# Fitting an antibody to a Pseudomonas DUF3077 protein

A glutamine on a helix, ringed by aromatic side chains from both antibody chains, marks this site on the target, a DUF3077 domain-containing protein from Pseudomonas. Every structure and binding effect described here is computed, not measured.

Target: MVASENISEMTMKKLVPDPPVTDLTYQAAKSQATQVMDILSNTILQYLDAEAPDLRSTLLENMSTQTALLHALLAHIKAQEAQA

Starting antibody Fv: VH: EVQLQESGPSLVKPSQTLSLTCSVTGDVSKVRILSWIRKFPGNKLEYMGYIFKEDFTFYHPSLKSRISITRDTSKNQHYLQLSSVTTEDTATYYCANFSLSYWGEGTLVTVSA VL: DIVLTQSPATLSVTPGDSVSLSCRASQSVQMFLHWYQQKSHESPRLLIKYTDYRASGIPSRFSGSGSGTDFTLSINSVETEDFGMYFCQQAYLFPWTFGGGTKLEIK

Predicted starting complex, target first:
């Protein structure tokens, strides 16, 4: 079969930036953290099911970004609780 | 190469439990997470849920009080149970892998008195 | 739940025409958008995964593009075997959801 699987195009996908975490209210940050946890869980399961190396690499990059966002959200929530 | 095949009754009465089996043959390692999907009359598709390992399940929120997805790894079989069915549960039921790249042939289940 | 809106509902074309099918999401699904074909009396067939990655065995006349909320399936030079239903599906957030479909039919 031809090598036209568009592997290089997969590695160039750009993630859409989210609003800065520091602008979120306490309740918005908690809601977004829950949603990011669900997205991350879903992405992990897709990674476990994936076979193509370039797809697995892309999914890991998405998981890394999702993990970083979750960490920032949790830090923000912790800071807000300390202020209460 | 992997093959998925749904089996079970094609007619179920209202209030009964719909029970289906998905048999996986061939390269079973390609179906580590098993999904159930249904297609209603009118071409509406609904992802019903999945099972990973013995106890990691996800169920669509609208079904969570009525659905059970289980498996028997020794038989390479997965089971769908949907309790308290109504005519609105009439659909073609499919099993598939998690990425939805391998699908069974589908089985039409009619819920009718 | 993330709503996927496909347009047009029906697309009537002559073999050899090039067509584009639209899928729009009610919120961003990033790259996690897949396309399926379903012909009468058949199971769905995965065409495009993750926006633009052609599934194994899918002819090169099928391609996908888009990101976030706006996605397109393109069929370059439609062949007679291409008529049928086309569905988009998001795999970003549970519950996973499908679009309502576009019927591609012969003019």

Numbering is sequential along each chain, making that glutamine target Gln46. Each design is compared with the template, the best design so far, and only an improvement is carried forward.

## Light-chain Y50W

Q: Does tryptophan suit this CDR-L2 tyrosine's place?

A: Y50W is predicted to be very harmful. The tyrosine hydrogen-bonds to target Gln46 and lies against Leu55 and Leu59. With tryptophan, no reliable complex emerges, perhaps because the larger ring is harder to accommodate.

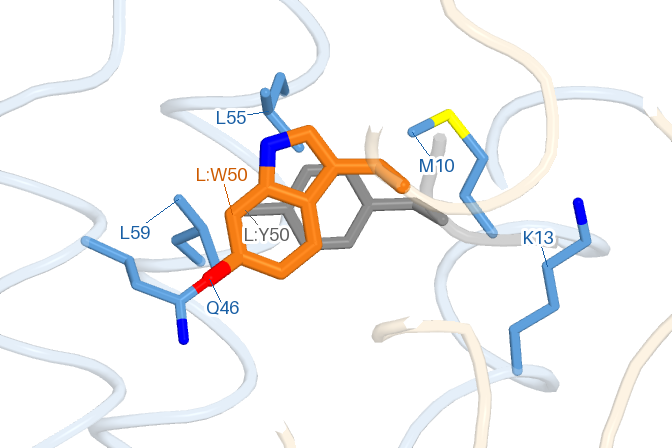
Light-chain Y50W, with the old side chain gray, the new one orange, and target residues including Gln46, Leu55 and Leu59 blue. Throughout, dashed lines are the polar contacts of just the one model drawn; the text follows the consensus of the predictions, so the two can differ.

## Heavy-chain S99F

Q: What if this CDR-H3 serine becomes phenylalanine?

A: S99F is computed to be strongly unfavorable. Serine hydrogen-bonds to target Asp49 through both backbone and side chain, whereas the variant's placement is uncertain. A bulky, nonpolar ring probably fits poorly beside that carboxylate.

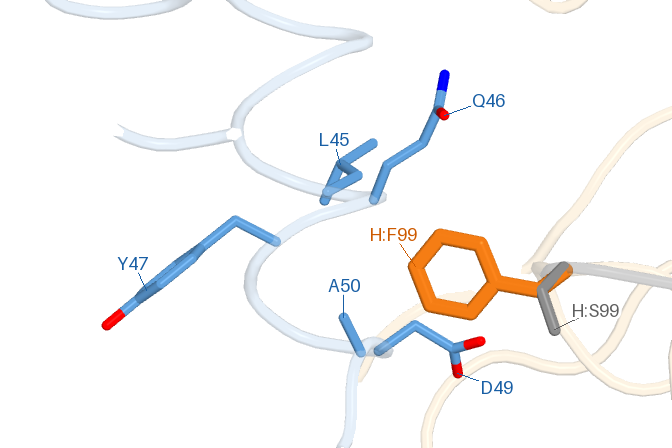
Heavy-chain S99F, laid onto the template's pose, near target Gln46 and Asp49.

## Light-chain R54V

Q: Does trading this CDR-L2 arginine for valine matter?

A: R54V is predicted to be harmless, without being an improvement. Neither side chain keeps consistent contact with the target.

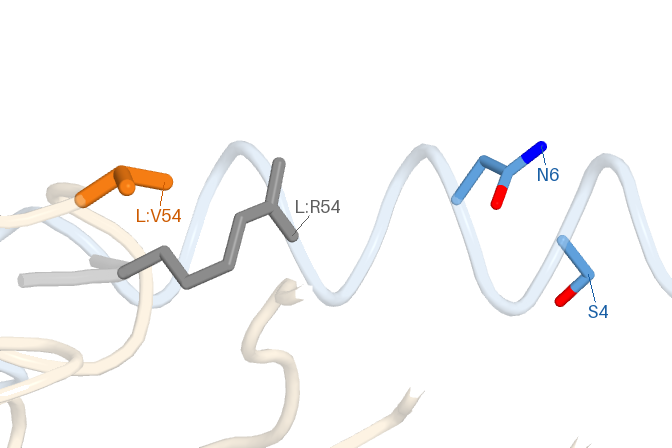
Light-chain R54V with target Ser4 and Asn6.

## Light-chain W96T

Q: What happens when this CDR-L3 tryptophan shrinks to threonine?

A: The computed effect of W96T is about neutral. Tryptophan's hydrogen bond to target Asn42 and packing against Asn42 and Gln46 disappear. New contacts may compensate: heavy-chain Asn97 bonds to target Asp49, and light-chain Gln30 meets target Leu15.

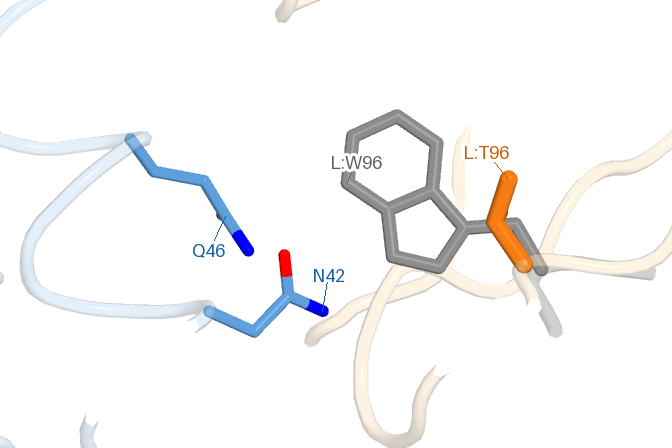
Light-chain W96T with target Asn42 and Gln46.

## Heavy-chain F98S

Q: How does serine fare in place of this CDR-H3 phenylalanine?

A: F98S is predicted to be severely harmful. The ring rests across target Leu45, Gln46 and Asp49, and without it the antibody finds no dependable position. Serine is probably too small to cover that surface.

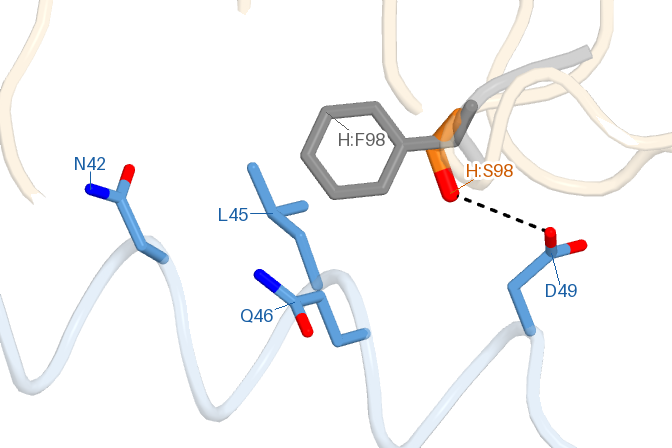
Heavy-chain F98S with target Leu45, Gln46 and Asp49.

## Light-chain Q30G

Q: What does removing this CDR-L1 side chain do?

A: Little: Q30G is predicted to be harmless. Glutamine only grazes target Asn62, and glycine just brushes target Lys14.

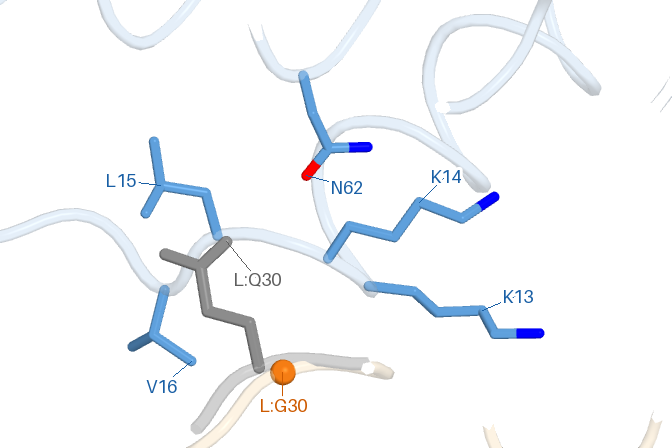
Light-chain Q30G with target Lys14 and Asn62.

## Light-chain S28N

Q: And if a nearby CDR-L1 serine becomes asparagine?

A: S28N is computed to be neutral. Serine has no lasting partner on the target, and the longer asparagine scarcely reaches target Val16.

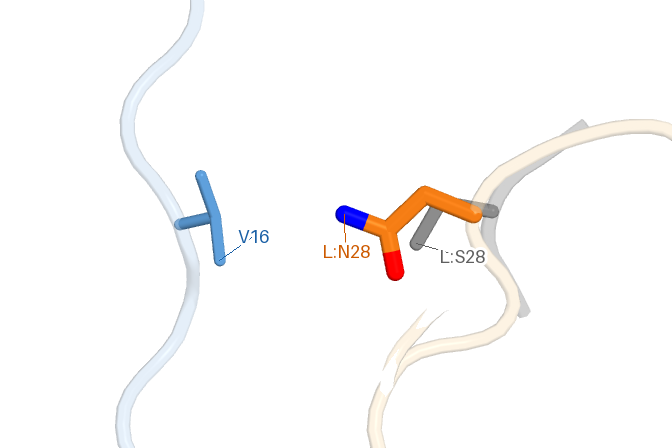
Light-chain S28N with target Val16.

## Heavy-chain F58R

Q: What comes of replacing this CDR-H2 phenylalanine with arginine?

A: F58R is computed to be favorable, and this design becomes the template. Phenylalanine makes no steady target contact, but the long, positive arginine forms a salt bridge with target Asp38 and a hydrogen bond to Asn42. Light-chain Leu93 also gains packing against target Asp38.

In exchange, target Asn42 loses its hydrogen bonds with light-chain Ala91 and Trp96 and its packing with light-chain Phe94. The new interactions apparently outweigh these losses.

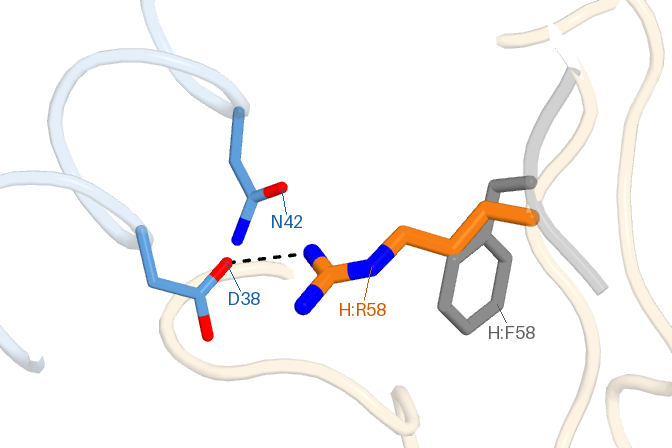
Heavy-chain F58R with target Asp38 and Asn42.

## Light-chain Y92D

Q: What comes of replacing this CDR-L3 tyrosine with aspartate?

A: Y92D is computed to be highly unfavorable. Tyrosine covers target Ile39 while its backbone bonds to target Asn42. Aspartate loses that bond and hardly meets the isoleucine, which also loses contact with light-chain Leu93. A short, charged group likely makes a poor cover for this hydrophobic spot.

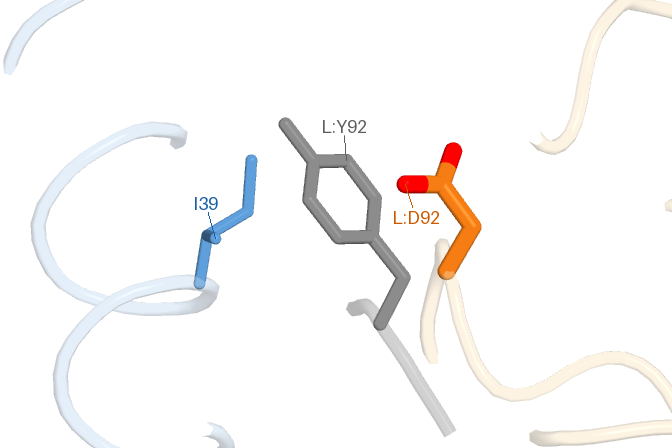
Light-chain Y92D with target Ile39.

## Heavy-chain S99R

Q: How does arginine compare with serine at this CDR-H3 position?

A: S99R is predicted to be harmful. Serine's hydrogen bond to target Asp49 gives way to a salt bridge, packing and a bond to that residue's backbone, and light-chain Gln30 gains a bond to target Asn62. These richer contacts don't explain the result, though together with S99F it suggests a preference for a small residue.

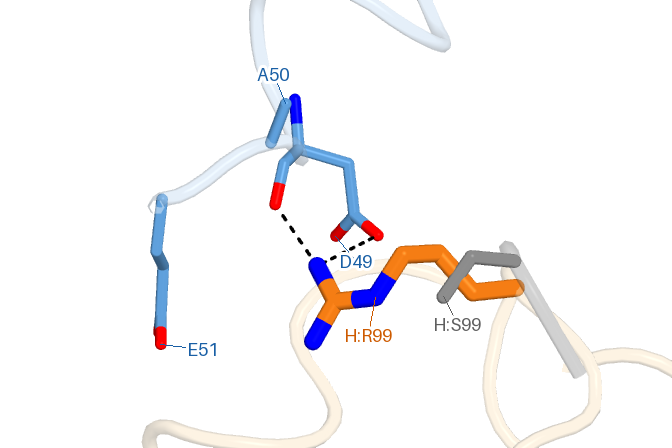
Heavy-chain S99R with target Asp49, Ala50 and Glu51.

## Heavy-chain Y50L

Q: What if leucine stands in for this CDR-H2 tyrosine?

A: The predicted effect of Y50L is harmful. Tyrosine presses against target Leu45, which the replacement only skims. Leucine is suitably hydrophobic but seems to lack the reach.

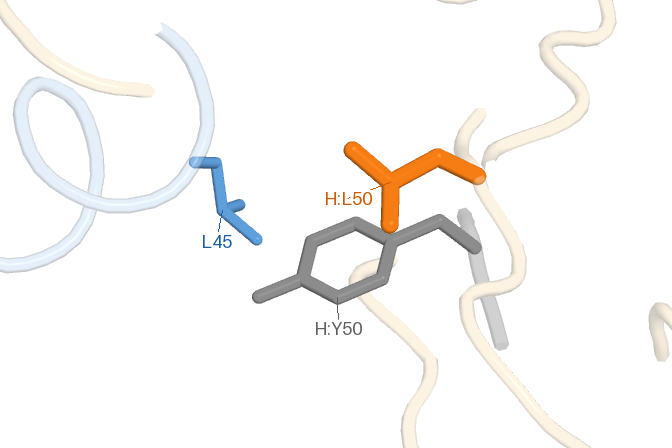
Heavy-chain Y50L with target Leu45.

## Light-chain A91S

Q: Does adding a hydroxyl to this CDR-L3 alanine matter?

A: A91S is predicted to be helpful and joins heavy-chain F58R in the template. Serine keeps alanine's backbone hydrogen bond to target Gln46 and adds one from its side chain, probably satisfying the amide better with little extra bulk.

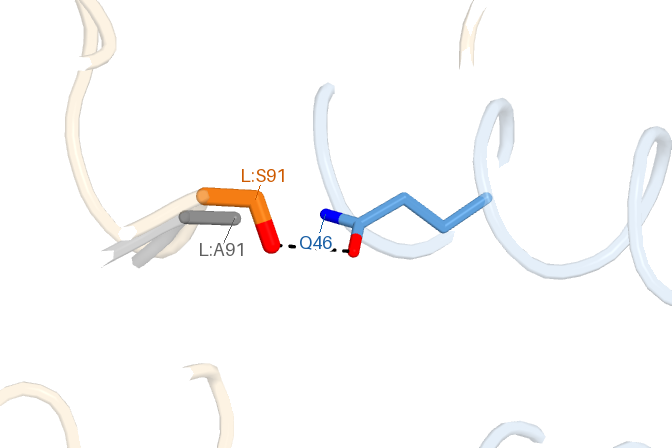
Light-chain A91S with target Gln46.

## Light-chain K49N

Q: What happens when this framework lysine becomes asparagine?

A: K49N is computed to be roughly neutral. Lysine leans on target Leu55 and asparagine nearly loses touch with it, so this contact appears dispensable.

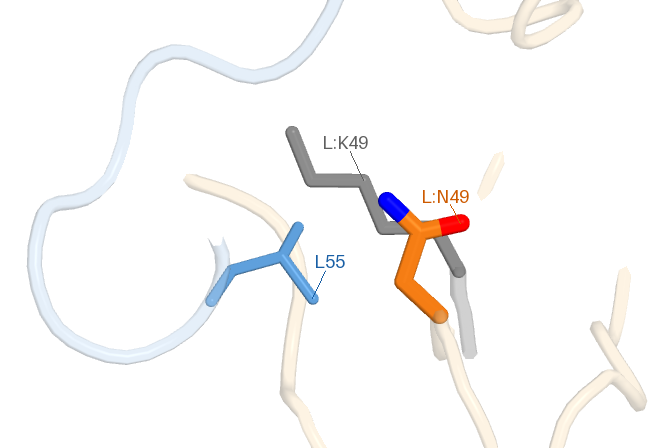
Light-chain K49N with target Leu55.

## Light-chain W96F

Q: How does phenylalanine fare in place of the CDR-L3 tryptophan?

A: Computed to be favorable, W96F enters the template. Both rings sit against target Asn42, and tryptophan's hydrogen bond there is already gone. Heavy-chain Phe52 gains packing with target Leu48, while light-chain Met31 loses it with target Leu59.

A smaller ring may let the interface settle while keeping contact that threonine gives up, although W96T belongs to an earlier template.

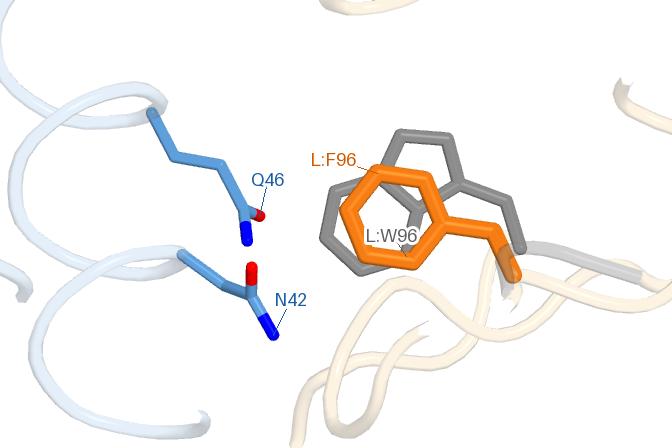
Light-chain W96F with target Asn42 and Gln46.

## Light-chain M31F

Q: And phenylalanine in place of this CDR-L1 methionine?

A: M31F is predicted to be merely harmless, so the template stands. Methionine contacts target Thr58, and the ring extends this to Leu59 and Asn62. Light-chain Gln30 gains a hydrogen bond to target Asn62, but light-chain Tyr53 loses one to target Thr58, possibly offsetting the gains.

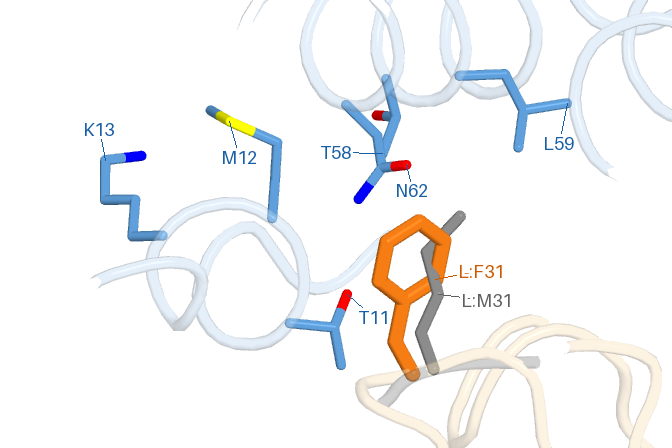
Light-chain M31F with target Thr58, Leu59 and Asn62.

## Light-chain D52Y

Q: What does tyrosine do in place of this CDR-L2 aspartate?

A: D52Y leaves predicted binding essentially unchanged. Neither residue engages the target steadily.

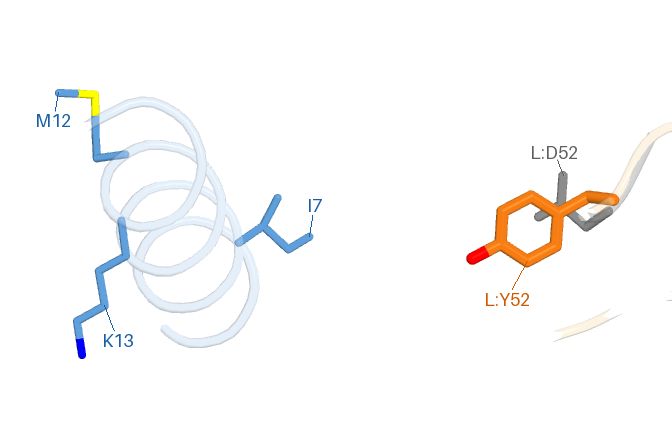
Light-chain D52Y with target Ile7, Met12 and Lys13.

## Light-chain Y50W on the current template

Q: How does this CDR-L2 swap fare now that the template has changed?

A: Y50W is again computed to be unfavorable, though by a smaller margin. Tryptophan reproduces tyrosine's bond to target Gln46 and its packing with Gln46, Leu55 and Leu59. However, light-chain Met31 and Tyr53 lose hold of target Thr58, suggesting that the larger ring disturbs its neighbors.

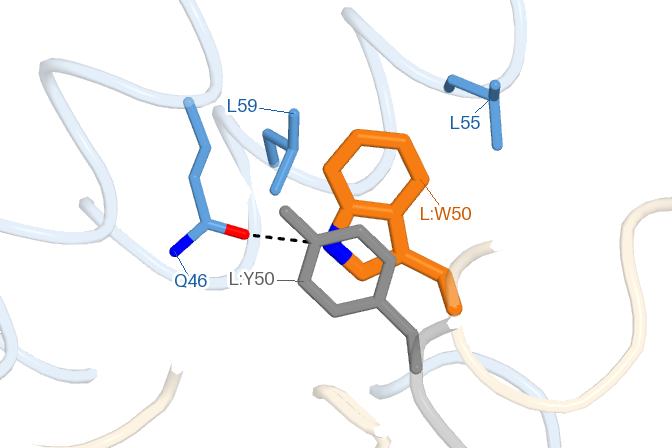
Light-chain Y50W with target Gln46, Leu55 and Leu59.

## Light-chain F32H

Q: What if this CDR-L1 phenylalanine becomes histidine?

A: F32H is predicted to be harmful. Packing across target Thr43, Gln46, Leu59 and Asn62 is traded for a hydrogen bond to Gln46, and heavy-chain Phe98 loses contact with target Asp49. The new bond seemingly cannot replace that broad coverage.

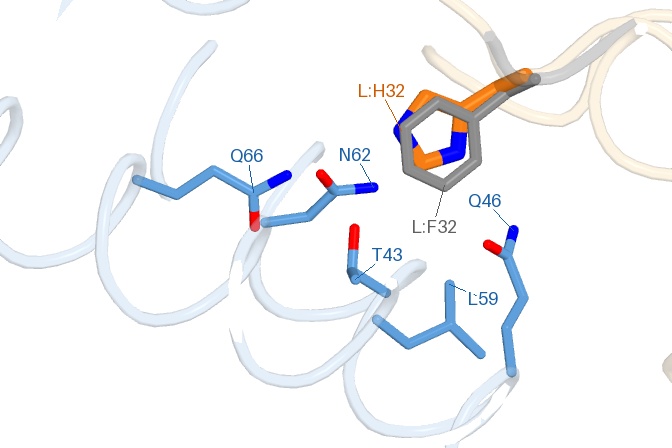
Light-chain F32H with target Thr43, Gln46, Leu59 and Asn62.

## Heavy-chain F58R + light-chain A91S + light-chain W96F

The best design combines these swaps. It is computed to be far more favorable than the start, with a confidently modelled interface.

Final antibody Fv: VH: EVQLQESGPSLVKPSQTLSLTCSVTGDVSKVRILSWIRKFPGNKLEYMGYIFKEDFTRYHPSLKSRISITRDTSKNQHYLQLSSVTTEDTATYYCANFSLSYWGEGTLVTVSA VL: DIVLTQSPATLSVTPGDSVSLSCRASQSVQMFLHWYQQKSHESPRLLIKYTDYRASGIPSRFSGSGSGTDFTLSINSVETEDFGMYFCQQSYLFPFTFGGGTKLEIK

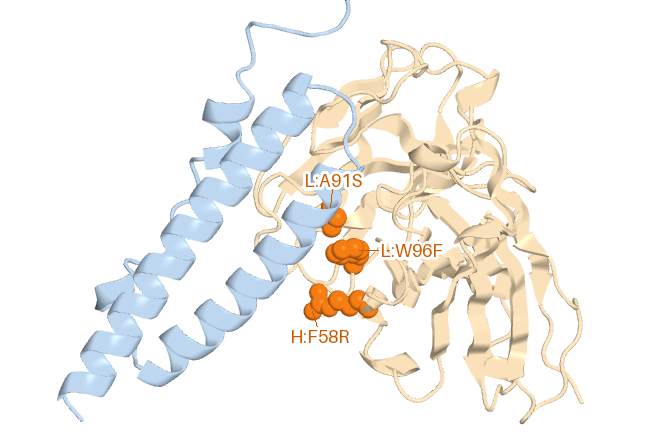
The final complex, with the target pale blue, the antibody pale orange and the swapped side chains as orange spheres.

## What this target wants

The predictions favor aromatic cover on the target's helices: heavy-chain Phe98 and light-chain Phe32 and Tyr50 around target Gln46, heavy-chain Tyr50 on target Leu45, and light-chain Tyr92 on target Ile39. Beside target Asn42, they prefer phenylalanine to tryptophan at light-chain position 96.

They also favor well-sized polar partners: a long heavy-chain Arg58 for target Asp38 and Asn42, a small heavy-chain Ser99 for target Asp49, and light-chain Ser91 for target Gln46.

The predictions argue against bulk at heavy-chain position 99, tryptophan at light-chain position 50, and smaller or more polar replacements for the rings at heavy-chain positions 50 and 98 or light-chain positions 32 and 92. Swaps at the fringe mostly change little, and extra contacts alone do not ensure better predicted binding.